A binder for ribonuclease H from Buchnera aphidicola subsp. Baizongia pistaciae has to cover exposed hydrophobic side chains while accommodating the charged and polar groups among them. The site spans helices, loops and a short stretch of strand, and any polar group that loses its water there needs a new partner.

Target sequence: MLKTIKIFSDGSCLGNPGPGGYSFIIQHLEYENISSSGFYLTTNNRMELMGIIVATESLKQPCCITISTDSQYVQKGILYWIKNWKTKGWKTSRKTYVKNVDLWLRLEKSLNLHQVTWKWIKSHSGNKKNEQCDHLARESAKFPTLKDFGYIL

Starting design, a 64-residue minibinder: MEEKLERLARIAKEVKREYKERVKELKREGSEEAERQIKRAFKDFVGSIRYLKALADIVRELAQ

Folding the sequences together gives this model.
């Protein structure tokens, strides 16, 4: 049986673009691992993606994961956009790739080993772990230490 | 493709240089807060190098 893991993640940006941050909480049984990081120049959408990516990459074995996020951008990408993007080679034109293609590809790779269930949360709906991630992401955005190389490149 | 990979390599060298200088400064301070910041700086350095490697792989993948 695969381990059952719950992941909560959120991203925040103090401008868009601007300083940003992400946070995630990984739960297994009674244990929790909480992490956050701040970036000097990024976007809200990139931070929402990156929190999920980093959380899932940290898992050392295939798991059954439930990922909770209030990101409409992630929701729309997963539910409606990614299938078409893949059939078109991730391009919007002959020379232009889908926005944030670097993170979408990284996300897809990070999820490939796992059995994934998505939980789409409404913002400000009282989910305590989502609220905790939101606060930590905003706090990390105030004190950035990292560069979002895929945004700058 | 070759231009982007060269730029990523240059960025990785800069990240390593900045990390080494940051640790040198913090060791000169020697406080308990500086020691905590050295641990954070190492985590950030490892994460940054991992990110840059992931980007290089993506650049190669998209060029195929």
């Amino acid at each position: 049986m695969l381990k059952t893991i719950k992941i909560f993640s959120d991203g925040s940006c103090l401008g868009n673009p601007g300083p940003g941050g992400y946070s995630f909480i990984i739960q297994h049984l009674e244990y929790e691992n909480i992490s956050s990081s701040g970036f000097y120049l990024t976007t809200n959408n990139r931070m929402e993606l990156m929190g999920i990516i980093v959380a899932t990459e940290s898992l050392k074995q295939p798991c059954c994961i439930t990922i909770s996020t209030d990101s409409q951008y992630v929701q729309k990408g997963i539910l409606y956009w990614i299938k078409n993007w893949k059939t078109k080679g991730w391009k919007t034109s002959r020379k232009t790739y889908v926005k944030n293609v670097d993170l979408w590809l990284r996300l897809e790779k990070s999820l490939n080993l796992h059995q994934v269930t998505w939980k789409w949360i409404k913002s400000h709906s009282g989910n305590k772990k989502n609220e905790q991630c939101d606060h930590l992401a905003r706090e990390s955005a105030k004190f950035p230490t990292l560069k979002d190389f895929g945004y700058i490149l | 493709m070759e231009e982007k990979l060269e730029r990523l390599a240059r960025i990785a060298k800069e990240v390593k240089r900045e990390y080494k200088e940051r640790v040198k400064e913090l060791k000169r301070e020697g406080s308990e807060e500086a020691e905590r910041q050295i641990k954070r700086a190492f985590k950030d350095f490892v994460g940054s190098i991992r990110y840059l490697k992931a980007l290089a792989d993506i650049v190669r993948e998209l060029a195929q």

All structures and binding outcomes described here come from computation, not from measurement.

For I to S at position 58, in the binder's second helix, predicted binding to the target is steady. Isoleucine rests against target D102, whereas serine only grazes target D102 and L105, and binder L8 loses contact with target L153. A large hydrophobic side chain appears dispensable at position 58, but the substitution is not kept.

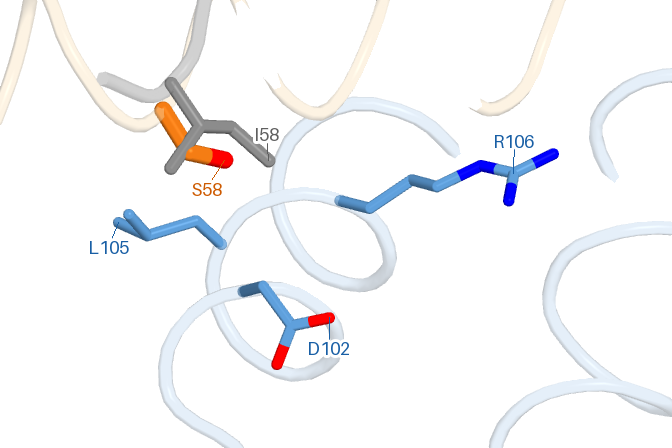
I to S at position 58 beside target D102, L105 and R106, with the old side chain in gray, the new one in orange and target residues in blue. Throughout, dashed lines are the polar contacts of just the one model drawn; the text follows the consensus of the predictions, so the two can differ.

The predicted effect of R to S at position 40, Y to W at position 51 and L to M at position 52 is strongly detrimental. In the starting design, binder Y51 hydrogen-bonds to target R46, D148 and the G150 backbone, while both it and binder L52 lie against target F149. Tryptophan may fit poorly in this space, but the variant cannot be placed reliably on the target, so the cause is unresolved.

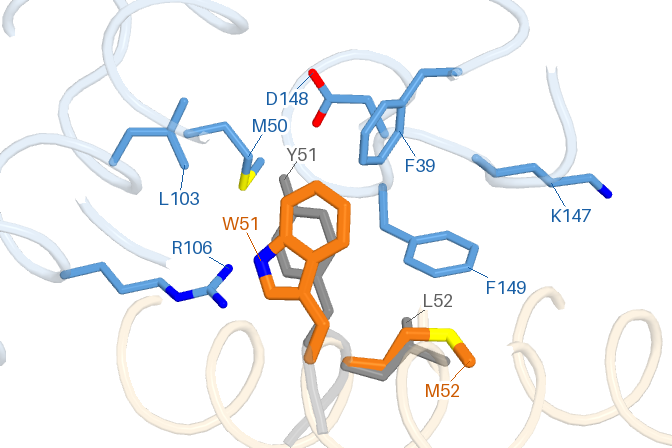
Y to W at position 51 and L to M at position 52, with target residues including M50, D148 and F149.

Combining L to F at position 8, Y to V at position 51 and E to A at position 61 seems to diminish predicted affinity sharply. Valine lacks the tyrosine's ring and hydroxyl, and alanine cannot form the glutamate's salt bridge to target K109. Either loss could matter, although no dependable complex emerges to show the new contacts.

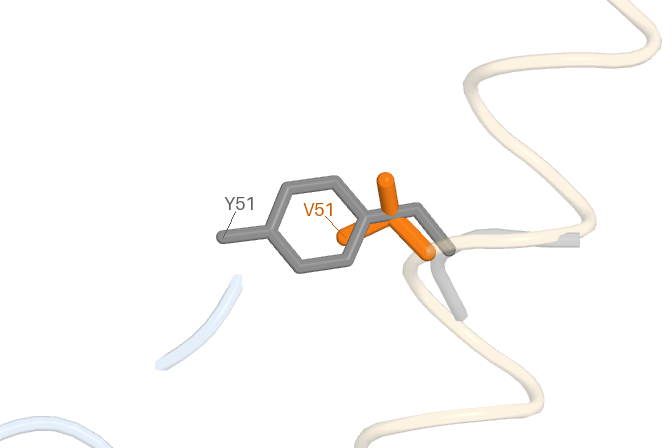
Y to V at position 51, with the old binder overlaid on the new pose and no target residue near enough to draw.

For R to D at position 7, D to H at position 44 and L to F at position 62, predicted binding is far lower. The original residues hold separate parts of the site: binder R7 meets target L153, binder D44 hydrogen-bonds to target T145, and binder L62 sits against target Y97 and L105. The variant's placement is uncertain, and no single substitution can be blamed.

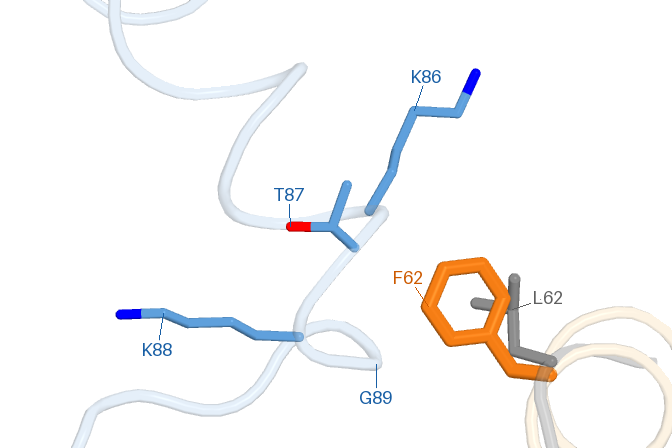
L to F at position 62 near target K86, T87, K88 and G89, with the old binder overlaid on the new pose.

The computed effect of E to Q at position 61 alone is probably detrimental. Glutamine is similar in size but uncharged, so the salt bridge to target K109 gives way to a faint contact with target L105, which may explain the likely decline. The starting design remains the best design so far.

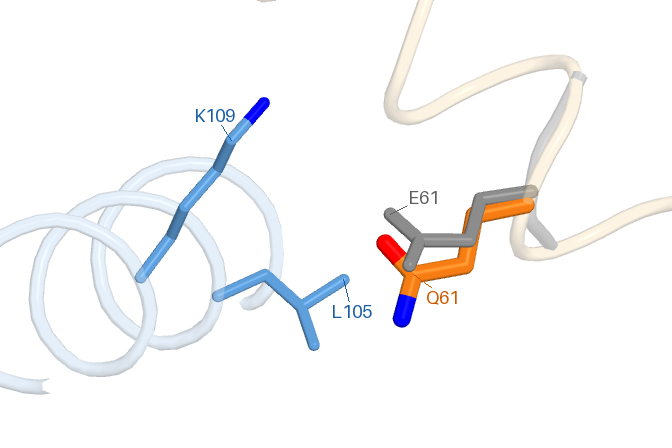
E to Q at position 61, with target L105 and K109.

Together, L to I at position 8, I to M at position 49 and E to Q at position 61 seem to enhance predicted affinity. Binder I8 meets target L153 as leucine does, and binder I11 now reaches it too. Position 49 has no stable target contact with either side chain, and the salt bridge to target K109 is again lost. Fuller coverage of target L153 may outweigh that loss, although the source of the gain is not isolated. All three substitutions are carried forward.

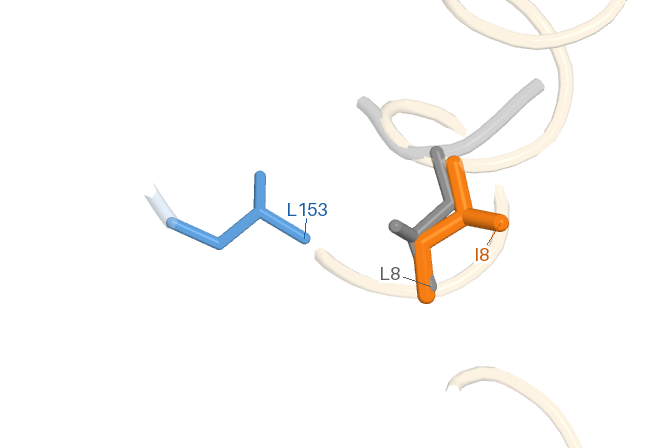
L to I at position 8, with target L153.

For I to T at position 58, modelled binding is higher. Threonine keeps the contact with target D102 and gives up one with target L105, which binder Q61 now covers, while binder L62 gains target V101. Threonine may suit this spot by offering a hydroxyl near an acidic residue while retaining packing bulk that serine lacks, though serine was tried in a different background. This variant becomes the best design so far.

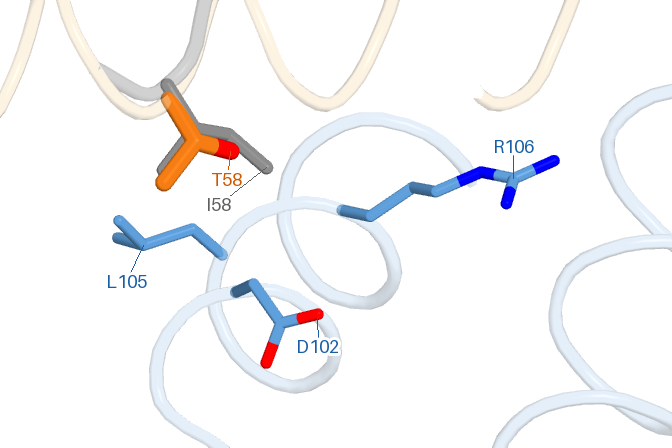
I to T at position 58, with target D102, L105 and R106.

The predicted effect of K to H at position 43, D to W at position 57 and Q to L at position 61 is neutral. Histidine keeps the hydrogen bond to target S35 but not that to the S36 backbone. Tryptophan trades a salt bridge with target K109 for packing against target L105 and K109, and leucine preserves the L105 contact. Binder R7 and I11 also slip off target L153. Gains and losses plausibly cancel, and none of the substitutions is kept.

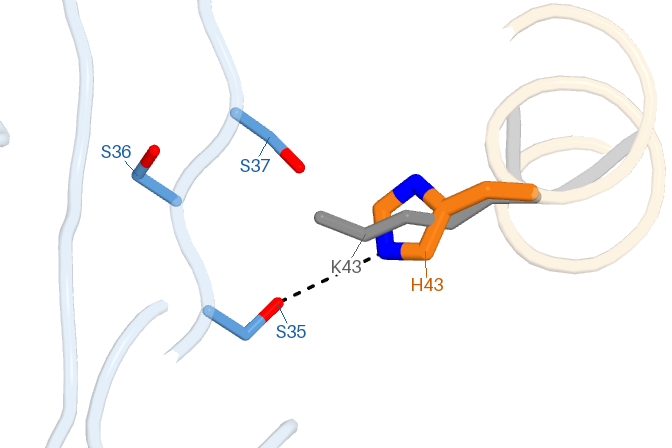
K to H at position 43, with target S35, S36 and S37.

R to K at position 7 seems to leave predicted affinity intact. Both side chains have a long aliphatic stem and both lie against target L153, which may be why they are interchangeable here. Arginine is retained.

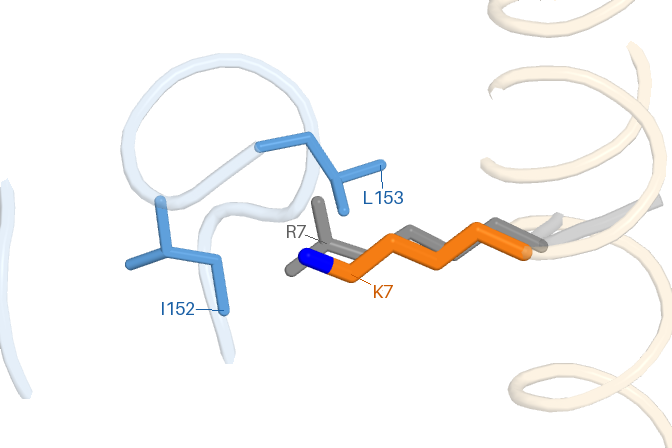
R to K at position 7, with target I152 and L153.

For Y to V at position 51, A to E at position 54 and L to K at position 55, computed binding is far lower. In the best design so far, binder A54 sits against target R106, and binder L55 touches target D102, F149, G150 and L153. Removing the tyrosine while adding long charged side chains probably disrupts this closely packed region, though there is no reliable bound structure to confirm it.

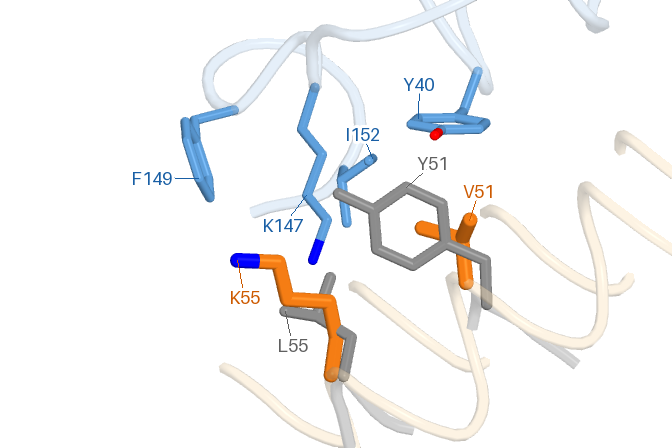
Y to V at position 51 and L to K at position 55 near target Y40, K147, F149 and I152, with the old binder overlaid on the new pose.

The modelled effect of I to R at position 8, Y to H at position 51 and L to H at position 55 is strongly detrimental. Binder H51 finds target F39, M50 and R106 but makes none of the tyrosine's hydrogen bonds. Neither histidine packs against target F149, and binder R8 only brushes target L153. These more polar side chains appear to be poor partners for the hydrophobic patch.

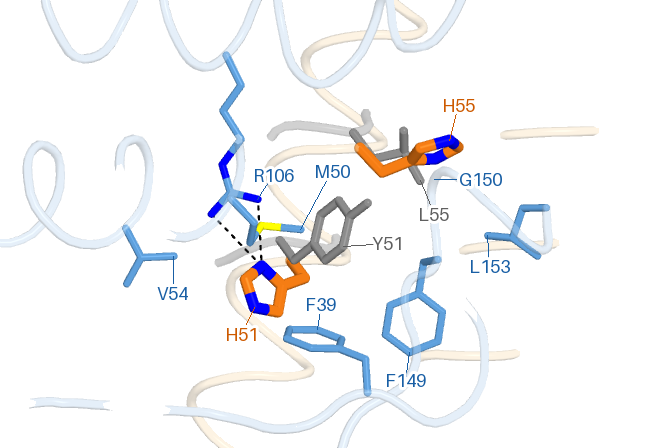
Y to H at position 51 and L to H at position 55, with target residues including F39, M50, R106, F149 and L153.

Combining D to T at position 44, Y to L at position 51 and A to D at position 54 seems to diminish predicted affinity. The binder settles differently, with its T44 against target P19 and P144 and its L51 against target K147 and I152, while its D54 has no lasting partner. The lost hydrogen bonds of binder D44 and Y51 may help to set the original orientation.

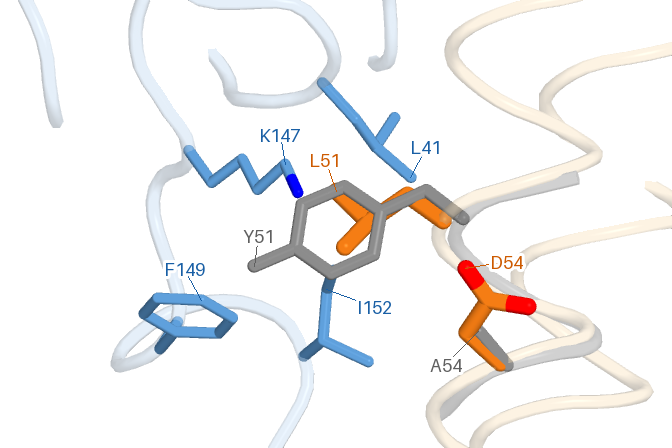
Y to L at position 51 and A to D at position 54 near target L41, K147, F149 and I152, with the old binder overlaid on the new pose.

For I to W at position 11, F to Y at position 45 and V to K at position 46, predicted binding is higher. From the first helix, the broad indole ring keeps the contacts with target F149 and L153 and adds target I152. Nearby, binder K4 reaches target L153 and binder R7 hydrogen-bonds to the target I152 backbone. Positions 45 and 46 have no consistent target contact before or after, so tryptophan is the likeliest contributor, although this variant does not isolate it. All three substitutions enter the best design so far.

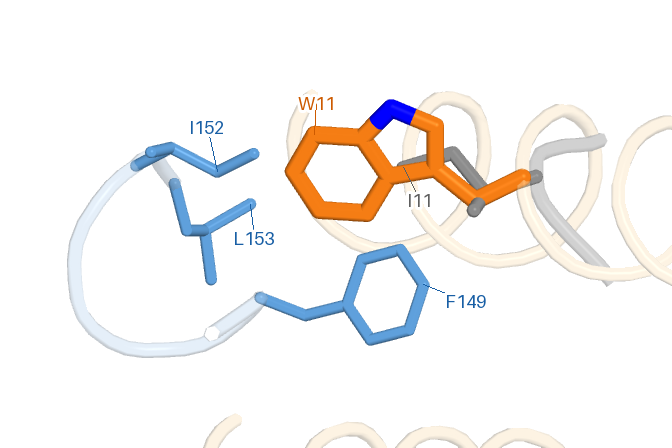
I to W at position 11, with target F149, I152 and L153.

The predicted effect of W to I at position 11, K to R at position 43 and S to N at position 48 is strongly detrimental. Isoleucine does not reach target I152, and binder K4 and I8 lose target L153. Arginine exchanges a hydrogen bond to target S35 for one to S37, while asparagine brings a polar amide against target F149. A looser first helix may account for part of the decline.

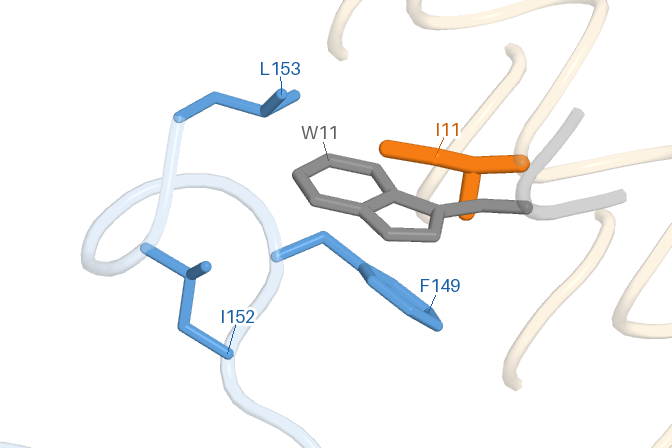
W to I at position 11, with target F149, I152 and L153.

Together, E to W at position 14, K to Q at position 43 and L to I at position 55 seem to diminish computed affinity greatly. Binder W14 leans on target K147, but binder Q43 loses the hydrogen bonds to target S35 and S36. Binder I55, branched closer to the backbone than leucine, keeps target F149 and G150 but loses D102 and L153. Either the strand contacts or the shape at position 55 could be responsible.

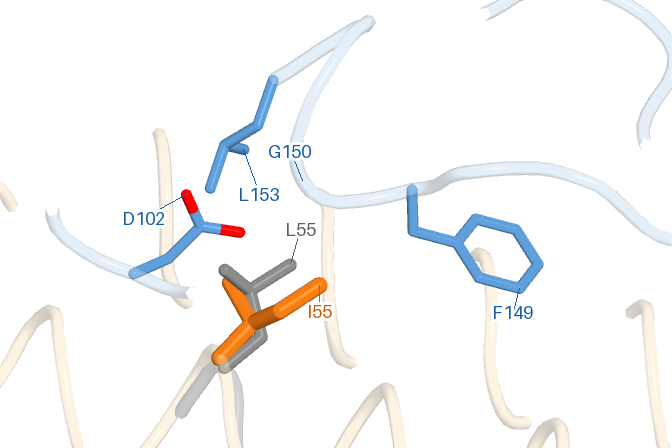
L to I at position 55, with target D102, F149, G150 and L153.

For I to L at position 8, predicted binding is steady. Both isomers rest on target L153, suggesting that branching matters little here and that the earlier gain involving this position need not come from isoleucine. Binder I8 stays.

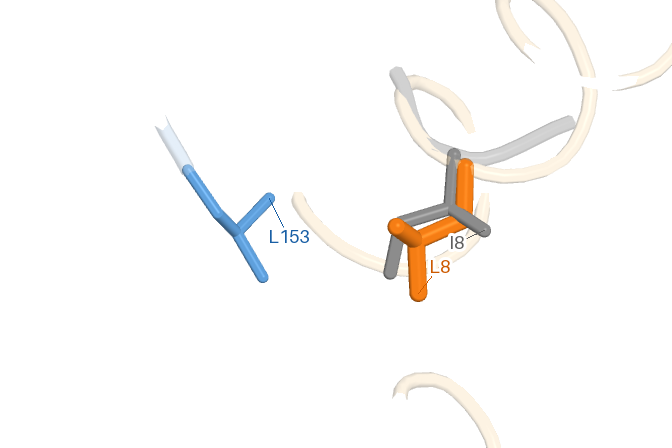
I to L at position 8, with target L153.

The modelled effect of W to L at position 11 is detrimental. Leucine still meets target F149 and L153 but misses I152, and binder R7 loses its hydrogen bond to that residue's backbone. This single substitution supports a contribution from tryptophan itself, probably because its larger surface spans more of the patch.

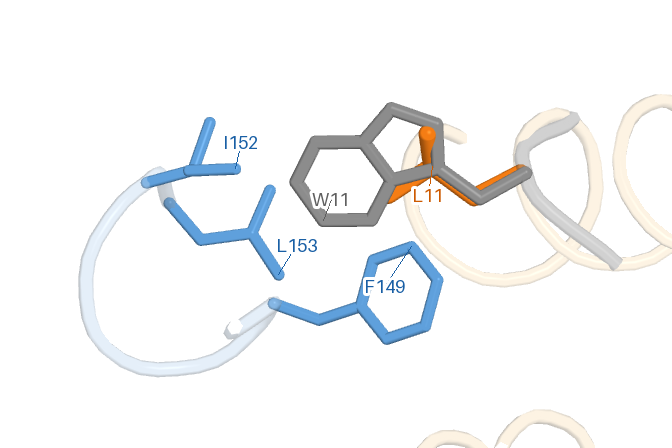
W to L at position 11, with target F149, I152 and L153.

Combining Y to L at position 51, V to F at position 59 and L to F at position 62 seems to diminish predicted affinity. Binder F59 packs against target L153, and binder F62 adds target W90. Binder L51 stays on target D148 and F149 but loses target M50 and all of the tyrosine's hydrogen bonds. The extra peripheral packing apparently fails to compensate, and the variant is not kept.

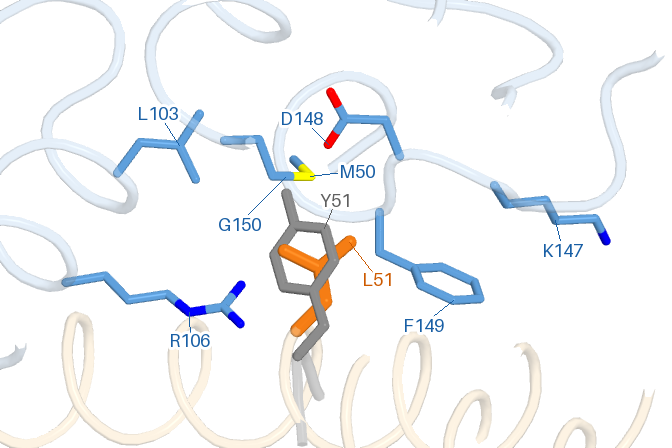
Y to L at position 51, with target residues including M50, D148, F149 and G150.

The best design overall carries L to I at position 8, I to W at position 11, F to Y at position 45, V to K at position 46, I to M at position 49, I to T at position 58 and E to Q at position 61. It is predicted to bind far better than the starting design, and its interface is modelled with confidence.

Final sequence: MEEKLERIARWAKEVKREYKERVKELKREGSEEAERQIKRAFKDYKGSMRYLKALADTVRQLAQ

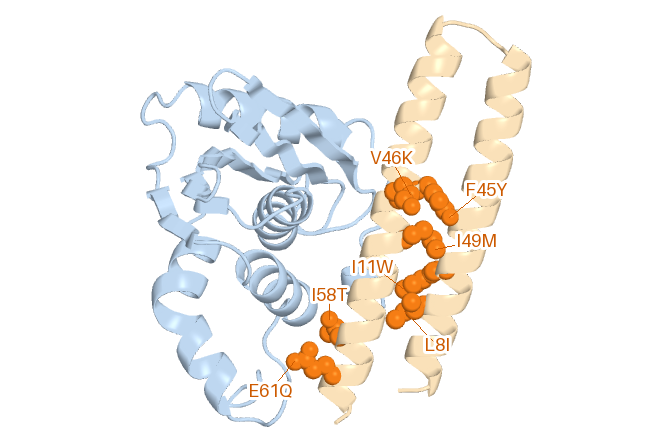
The whole final complex, with the target in pale blue, the binder in pale orange and side chains that differ from the start as orange spheres.

The predictions favor a binder that covers target F149, I152 and L153 while satisfying the polar groups beside them. On the first helix, this means tryptophan at position 11, either isoleucine or leucine at position 8, and a long side chain such as arginine or lysine at position 7. On the second, tyrosine at position 51 combines packing against target M50 and F149 with hydrogen bonds to target R46, D102, D148 and the G150 backbone. Leucines at positions 52 and 55 and alanine at position 54 surround it, and threonine is preferred at position 58, beside target D102. Toward the edges, the best design keeps hydrogen-bonding side chains at positions 40, 43 and 44, and leucine at position 62 against target Y97, V101 and L105, although their separate contributions are untested.

The predictions disfavor a smaller aliphatic residue at position 11 and every variant that replaces binder Y51, alters L55 or puts an acidic residue at position 54, with the caveat that positions 51, 54 and 55 never change alone. Added aromatic bulk at positions 14, 57, 59 or 62 brings no predicted gain in the combinations tried, even where it creates new contacts.